# Side-chain swaps in a minibinder against DinB

The target is the damage-inducible protein DinB from Alphaproteobacteria.

Target sequence: MTDMTRMMTHYMAWANRVMMNSVAKLPEAEISKPRQALFGTIAHTFNHILVIEDIFRAHLEGRKHGYTARNTKASPPFAEVRERLGAMDLYYVDLAERLSVEELNETVHFEFVGGGAGAMTRQEILLHLVNHATYHRGFVSDMLFQIPFSADANDLTVFLRDAWPALKH

Starting binder sequence: QDFESLADLDEEQLQEVIFKAQQFVFQARDGDFGDPHLDPDDYDLDDPIEALAFQLAQEYIETGDLEEAVEYLKNR

Structure prediction before any mutation:
């Protein structure tokens, strides 16, 4: 159980890093170009992943956050998003490494952005964040295809073959 | 160009408003299961297309039915 949660948080960090490293090879104009996309640009899509990870970090830490929405009006520059998301992902890797099975099963109570009560176990929060990041990386992949451009392979099976064996110990 | 109603738009403008409204609703919901909220300060409401898209997004959130929201704002 803890090995799976550990593995998936490592996957999130690895996959985000692999894709953002590939994206960083593009001209800034392509990264910030308005497109027919749910969050408008490649940079803004990664920023949304970061915002949700940052909100749930506050929930896990039992503190308030400053977000009034699940989205921001504009994205910071991609280099800033990349740095902050990388650091946030490493926070989650470290957290998953430290939590016991009992702690993973404990319920966190929080307030949603805009109000209302929420409750999730720590494990549910971690798996949600991994799933949410993967979901939005899919939209980035589609935007990249239309340029065209291909990111380095970053699906779970590639991670399990190429990266996870060295990390699990 | 000022538009008071969705009925004032040509087809391309209407499609743009609908696309943006759906985009605004998705952005307001995605990330957790809390209720969506649209803050007017986060939008360029001096742009007539974006202002209509904001109104349509609000109506869509209220009714849960995009086609009904579009028809309501065409007839308002």
């Amino acid at each position: 159980m803890t090995d799976m949660t550990r593995m998936m948080t490592h996957y999130m960090a690895w996959a985000n890093r692999v894709m953002m490293n590939s994206v960083a090879k593009l001209p800034e104009a392509e990264i910030s170009k308005p497109r027919q996309a749910l969050f408008g640009t490649i940079a803004h899509t990664f920023n949304h992943i970061l915002v949700i990870e940052d909100i749930f970090r506050a929930h896990l830490e039992g503190r308030k956050h400053g977000y009034t929405a699940r989205n921001t009006k504009a994205s910071p520059p991609f280099a800033e998003v990349r740095e902050r998301l990388g650091a946030m992902d490493l926070y989650y890797v470290d957290l998953a490494e430290r939590l016991s099975v009992e702690e993973l099963n404990e319920t966190v109570h929080f307030e949603f952005v805009g109000g209302g009560a929420g409750a999730m176990t720590r494990q549910e929060i971690l798996l949600h964040l991994v799933n949410h990041a993967t979901y939005h990386r899919g939209f980035v992949s589609d935007m990249l295809f239309q340029i065209p451009f291909s990111a380095d392979a970053n699906d779970l099976t590639v991670f399990l073959r190429d990266a996870w064996p060295a990390l699990k110990h | 160009q000022d538009f008071e109603s969705l009925a004032d738009l040509d087809e391309e403008q209407l499609q743009e408003v609908i696309f943006k409204a759906q985009q605004f609703v998705f952005q307001a919901r995605d990330g957790d299961f809390g209720d969506p909220h649209l803050d007017p300060d986060d939008y360029d409401l001096d742009d007539p297309i974006e202002a209509l898209a904001f109104q349509l997004a609000q109506e869509y959130i209220e009714t849960g039915d995009l086609e009904e929201a579009v028809e309501y704002l065409k007839n308002r």

All structures are predictions, and changes in binding are judged by a model's score for the interface, not by experiment.

## The first helix and the loop that follows

The first candidate carries D30H. The binder's loop residue Asp30 hydrogen-bonds to the target's His48, His132 and His136. Computed binding goes down sharply, and the swap is dropped. The model cannot place this binder reliably. A compact carboxylate probably suits the histidine cluster in a way that a larger, mostly neutral ring cannot.

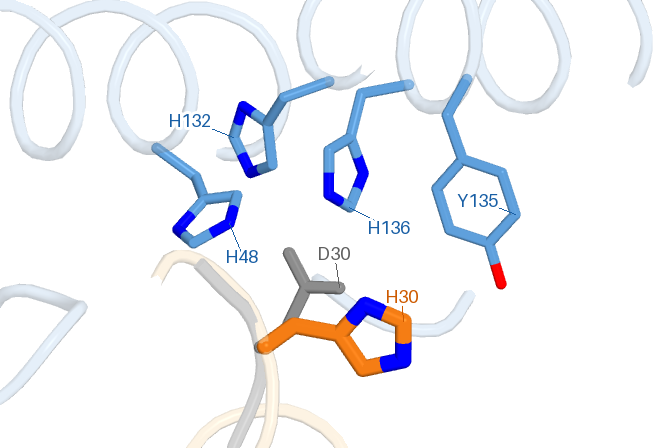
D30H, with the old side chain in gray, the new in orange, and target residues His48, His132, Tyr135 and His136 in blue. Dashes in these pictures mark polar contacts in a single prediction; the description keeps to bonds found in a majority of the models.

Q23T alters the binder's first helix, where Gln23 hydrogen-bonds to the backbone of the target's Ala37. The candidate is inferior by the score and is set aside. Its binding position is uncertain, but threonine may be too short to reach that backbone, and it is generally less at home in a helix.

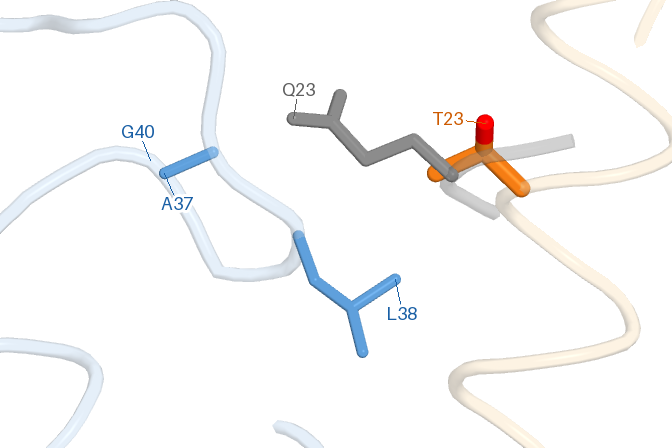
Q23T beside target residues Ala37, Leu38 and Gly40.

G34A adds a methyl group to the binder's loop at Gly34, whose backbone hydrogen-bonds to the target's Arg70. The swap is predicted to be harmful, so glycine stays. No dependable arrangement of the complex emerges. Possibly the loop needs backbone angles here that alanine adopts poorly.

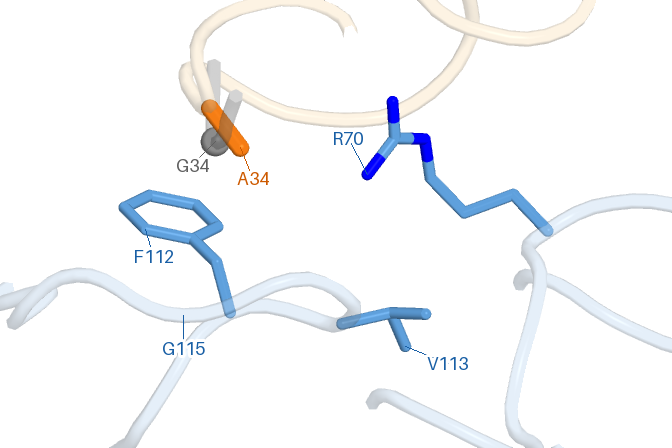
G34A with target residues Arg70, Phe112, Val113 and Gly115.

A28E changes the binder's helical Ala28, which also bonds to the target's Arg70 through its backbone. Computed binding is about the same, and the swap is not kept. Glu28 preserves that bond but forms no salt bridge. The binder's Gln27 and Asp30 gain packing while its Phe26 loses packing, changes that may offset each other.

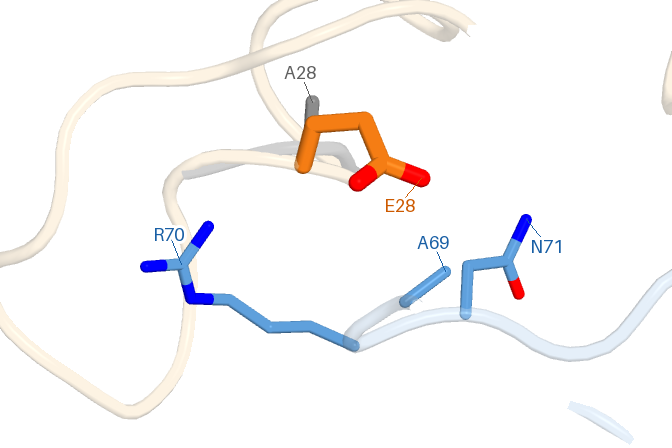
A28E near target residues Ala69, Arg70 and Asn71.

F26Y adds a hydroxyl to the binder's Phe26, a helix residue nestled against the target's Leu38, Phe39 and His136. The swap is predicted to be harmless but brings no gain, leaving the starting binder as the best design so far. Tyr26 still meets Leu38 and Phe39, and exchanges the His136 contact for a hydrogen bond to the target's Tyr135, apparently an even trade.

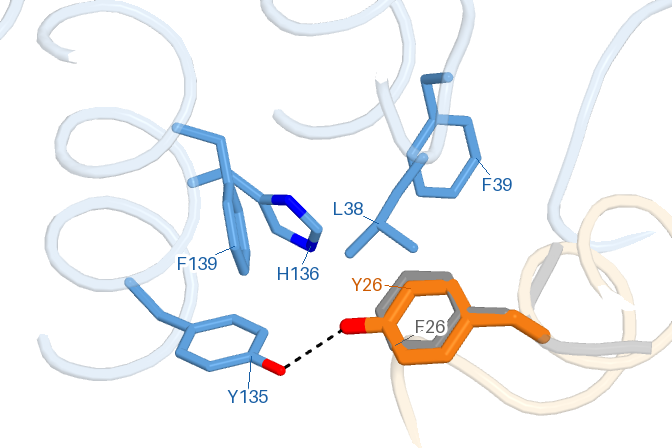
F26Y among target residues Leu38, Phe39, Tyr135 and His136.

## Around the target's Arg70, Phe112 and histidines

D32K reverses a charge in the binder's loop. Asp32 lies against the target's Phe56, Arg70 and Phe112 and forms a salt bridge with that arginine. The candidate is far inferior by the score and is discarded. The model finds no convincing placement for it, plausibly because lysine replaces attraction to Arg70 with repulsion.

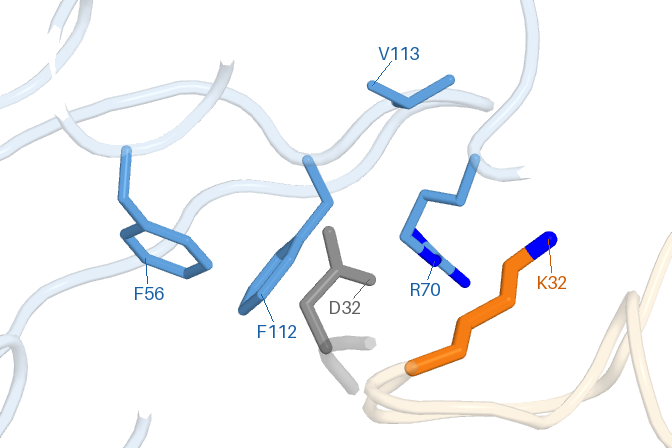
D32K with target residues Phe56, Arg70, Phe112 and Val113.

R29Q removes a charge from the binder's first helix, where Arg29 only grazes the target's Arg70. Computed binding goes up, and this candidate becomes the best design so far. Gln29 makes equally little contact, so the contacts do not explain the gain. Relief of repulsion between the arginines is one possibility.

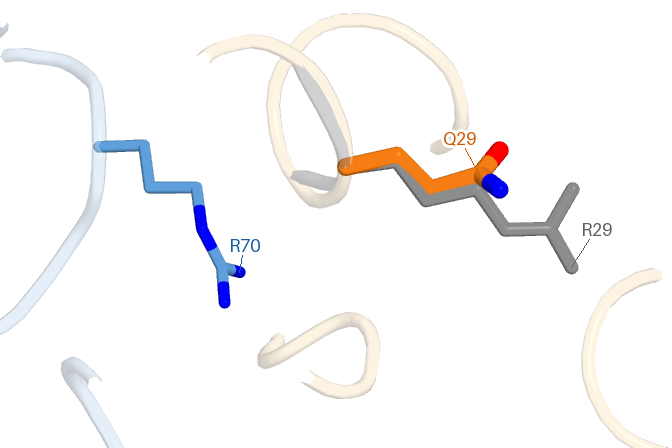
R29Q beside the target's Arg70.

With Gln29 in place, H37K replaces the binder's His37, a loop residue resting on the target's Gly114. The swap is predicted to be harmful and is not adopted. Lys37 still reaches Gly114. A flat ring may fit this stretch of backbone better than a flexible chain, or the added positive charge may be unwelcome.

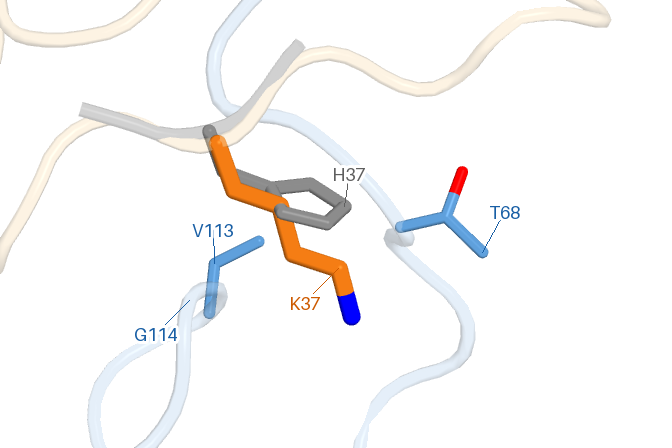
H37K near target residues Thr68, Val113 and Gly114.

P36T changes the binder's Pro36, which has only glancing contact with the target's Arg70. Computed binding goes down, so proline stays. Thr36 is just as marginal at the interface, which suggests that proline contributes by holding the loop in shape.

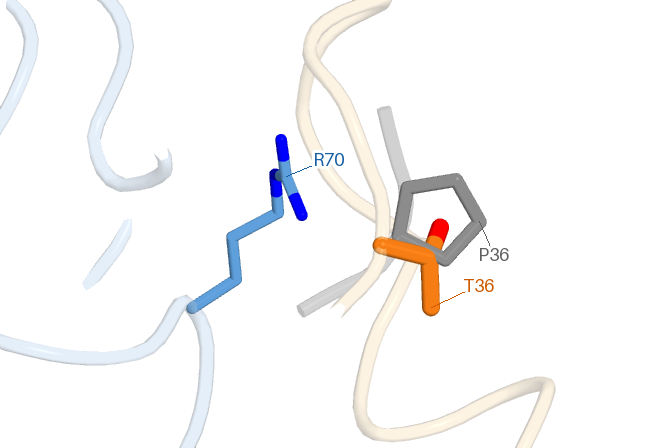
P36T with the target's Arg70.

F33V shrinks the binder's loop residue Phe33, whose ring lies against the target's Phe112 and Met120. By the score the candidate is far inferior, and it is dropped. Val33 retains the contact with Phe112 but loses Met120. Lost packing need not be the cause, since valine branches close to the backbone and may distort the loop beside the binder's Asp32.

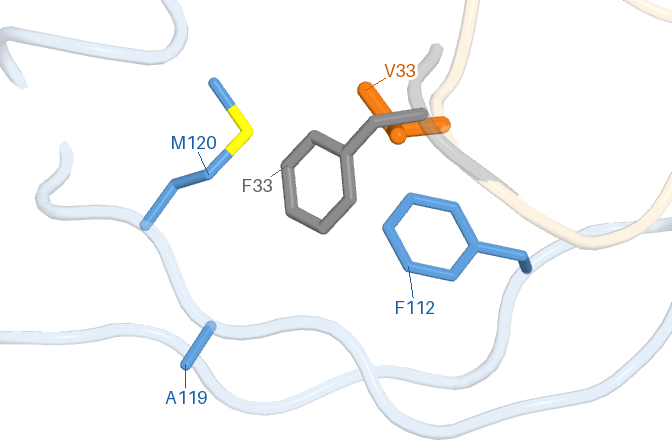
F33V beside target residues Phe112, Ala119 and Met120.

D30Q puts an amide in place of the binder's Asp30, the hydrogen-bond partner of the target's His48, His132 and His136. The swap is predicted to be very harmful, and aspartate remains. The modelled complex is too uncertain to show new contacts. Glutamine and histidine can both form hydrogen bonds, so the site seems to need aspartate's charge, its short reach, or both.

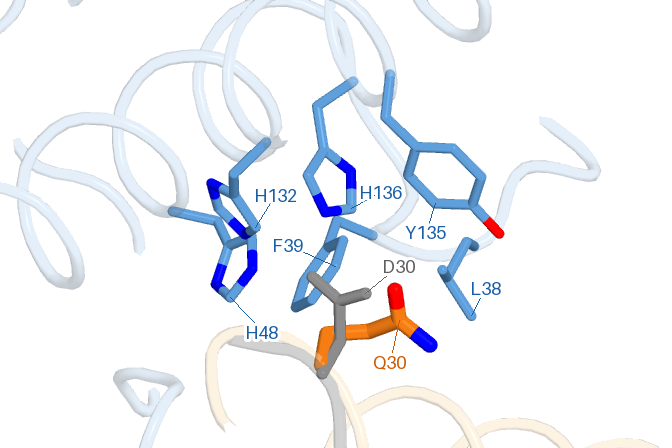
D30Q among target residues including His48, His132 and His136.

D35Q neutralizes the binder's Asp35, a loop residue whose backbone hydrogen-bonds to the target's Arg70. The candidate is inferior by the score and is not kept. The bond survives with Gln35, leaving the loss unexplained by contacts. Aspartate may steady the loop or attract Arg70 from a distance.

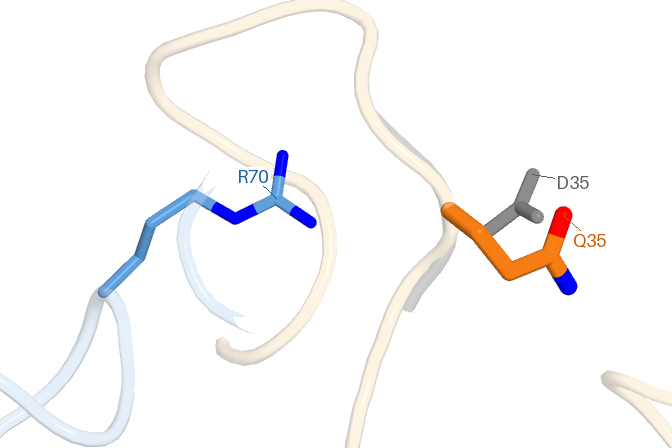
D35Q near the target's Arg70.

D32K is now made in the binder that carries Gln29. It again removes Asp32, with its salt bridge to the target's Arg70 and its packing against Phe56 and Phe112. Computed binding goes down steeply, and the swap is rejected. Once more the binder cannot be placed with confidence, consistent with a charge conflict that removing its Arg29 does not relieve.

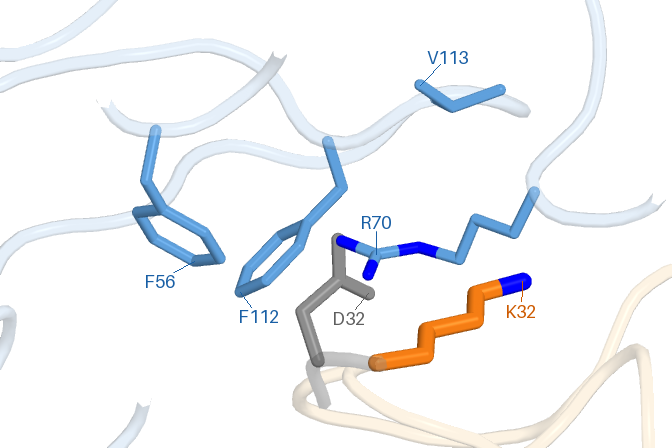
D32K beside target residues Phe56, Arg70, Phe112 and Val113.

F33G removes the whole side chain of the binder's Phe33, which contacts the target's Phe112 and Met120. The candidate is superior by the score and becomes the best design so far. Gly33 hardly meets Phe112, but the binder's Asp32 gains a hydrogen bond to the backbone of the target's Val113. Glycine may let the loop settle into a shape that branched valine resists, repaying the loss of the ring.

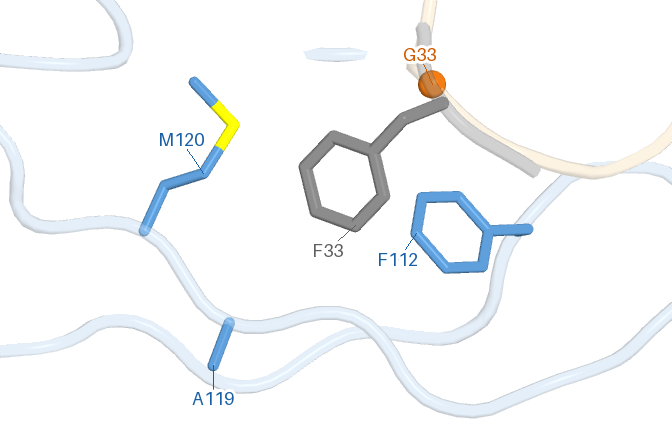
F33G with target residues Phe112, Ala119 and Met120.

## The rim near the target's Lys73

D41E lengthens the binder's loop residue Asp41, which just brushes the target's Lys73. Computed binding is essentially unchanged, and the swap is not carried forward. Glu41 has no lasting contact with the target. The binder's Gln27 also loses its packing against the target's Asn71, and the binder's Asp39 its hydrogen bond to the target's Thr68, so these particular contacts seem to matter little.

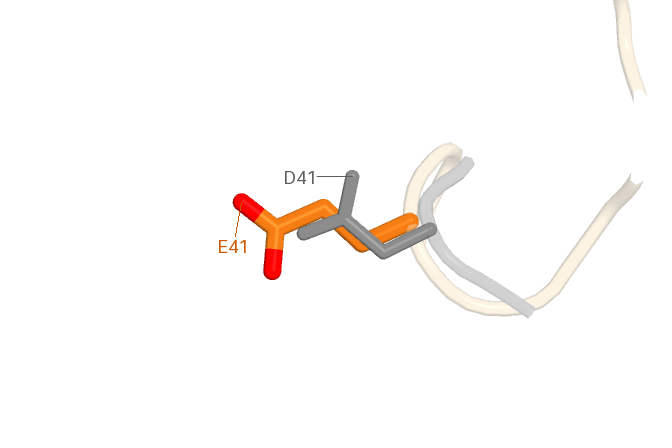
D41E, with no target residue close enough to be drawn.

D42T changes the neighboring binder residue, Asp42, which lightly touches the target's Ala69 and Lys73. The swap is predicted to be helpful and joins Gln29 and Gly33 in the best design so far. Thr42 rests against the target's Thr72, and the binder's Asp39 gains packing with the target's Thr68. A neutral side chain with a methyl group probably lets these loops fit together more closely.

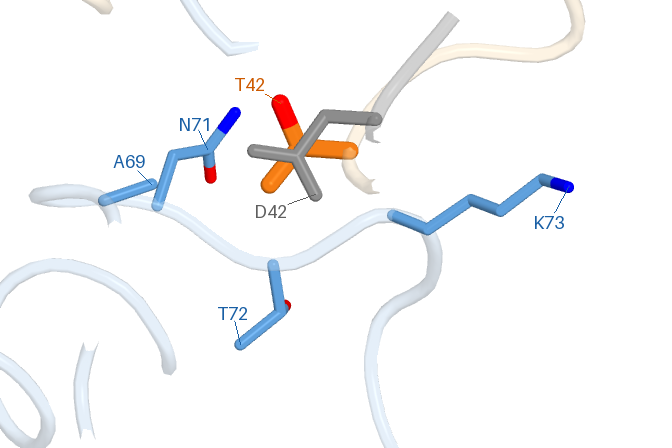
D42T among target residues Ala69, Asn71, Thr72 and Lys73.

Y43R replaces the binder's Tyr43, a loop residue in faint contact with the target's Lys73. Computed binding goes down, and tyrosine stays. Arg43 touches Lys73 just as faintly, so the contacts give no explanation. Like charges may repel, or the ring may help support the binder's own fold.

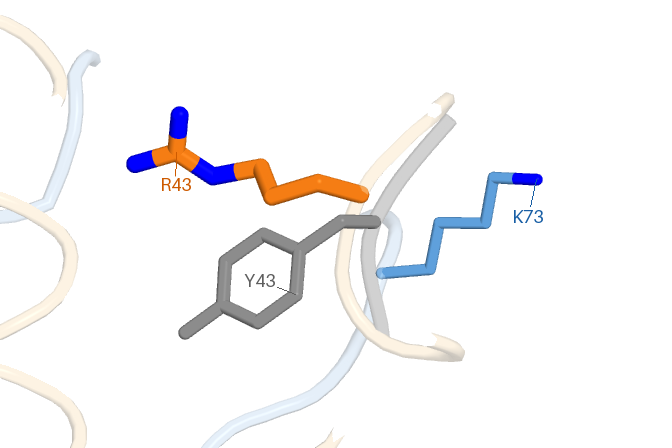
Y43R beside the target's Lys73.

## The interface as a whole

The best design overall combines R29Q, F33G and D42T. It is far superior to the starting binder by the score, and its interface is predicted with confidence.

Final binder sequence: QDFESLADLDEEQLQEVIFKAQQFVFQAQDGDGGDPHLDPDTYDLDDPIEALAFQLAQEYIETGDLEEAVEYLKNR

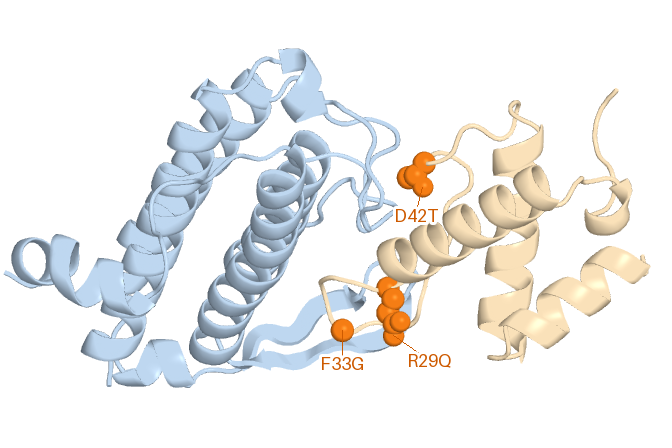
The final complex, with the target in pale blue, the binder in pale orange and the side chains changed by the swaps as orange spheres.

The predictions favor a binder anchored by aspartates, with Asp30 facing the target's histidine cluster and Asp32 paired with its Arg70. In the binder's first helix, they favor the long polar reach of Gln23 and accept either phenylalanine or tyrosine at position 26, against the target's Leu38 and Phe39. The binder's Gln27 and Gly31 also form hydrogen bonds across the interface, though no swap tests them.

Around these anchors, the predictions prefer neutral glutamine at binder position 29 and threonine at 42. At 33 they prefer glycine to phenylalanine, and either of these to valine by a wide margin. They favor keeping the binder's Gly34, Asp35 and Pro36, perhaps for the shape of the loop. The changes to avoid are replacing either anchoring aspartate, placing valine at 33, and introducing a positive side chain at 32, 37 or 43.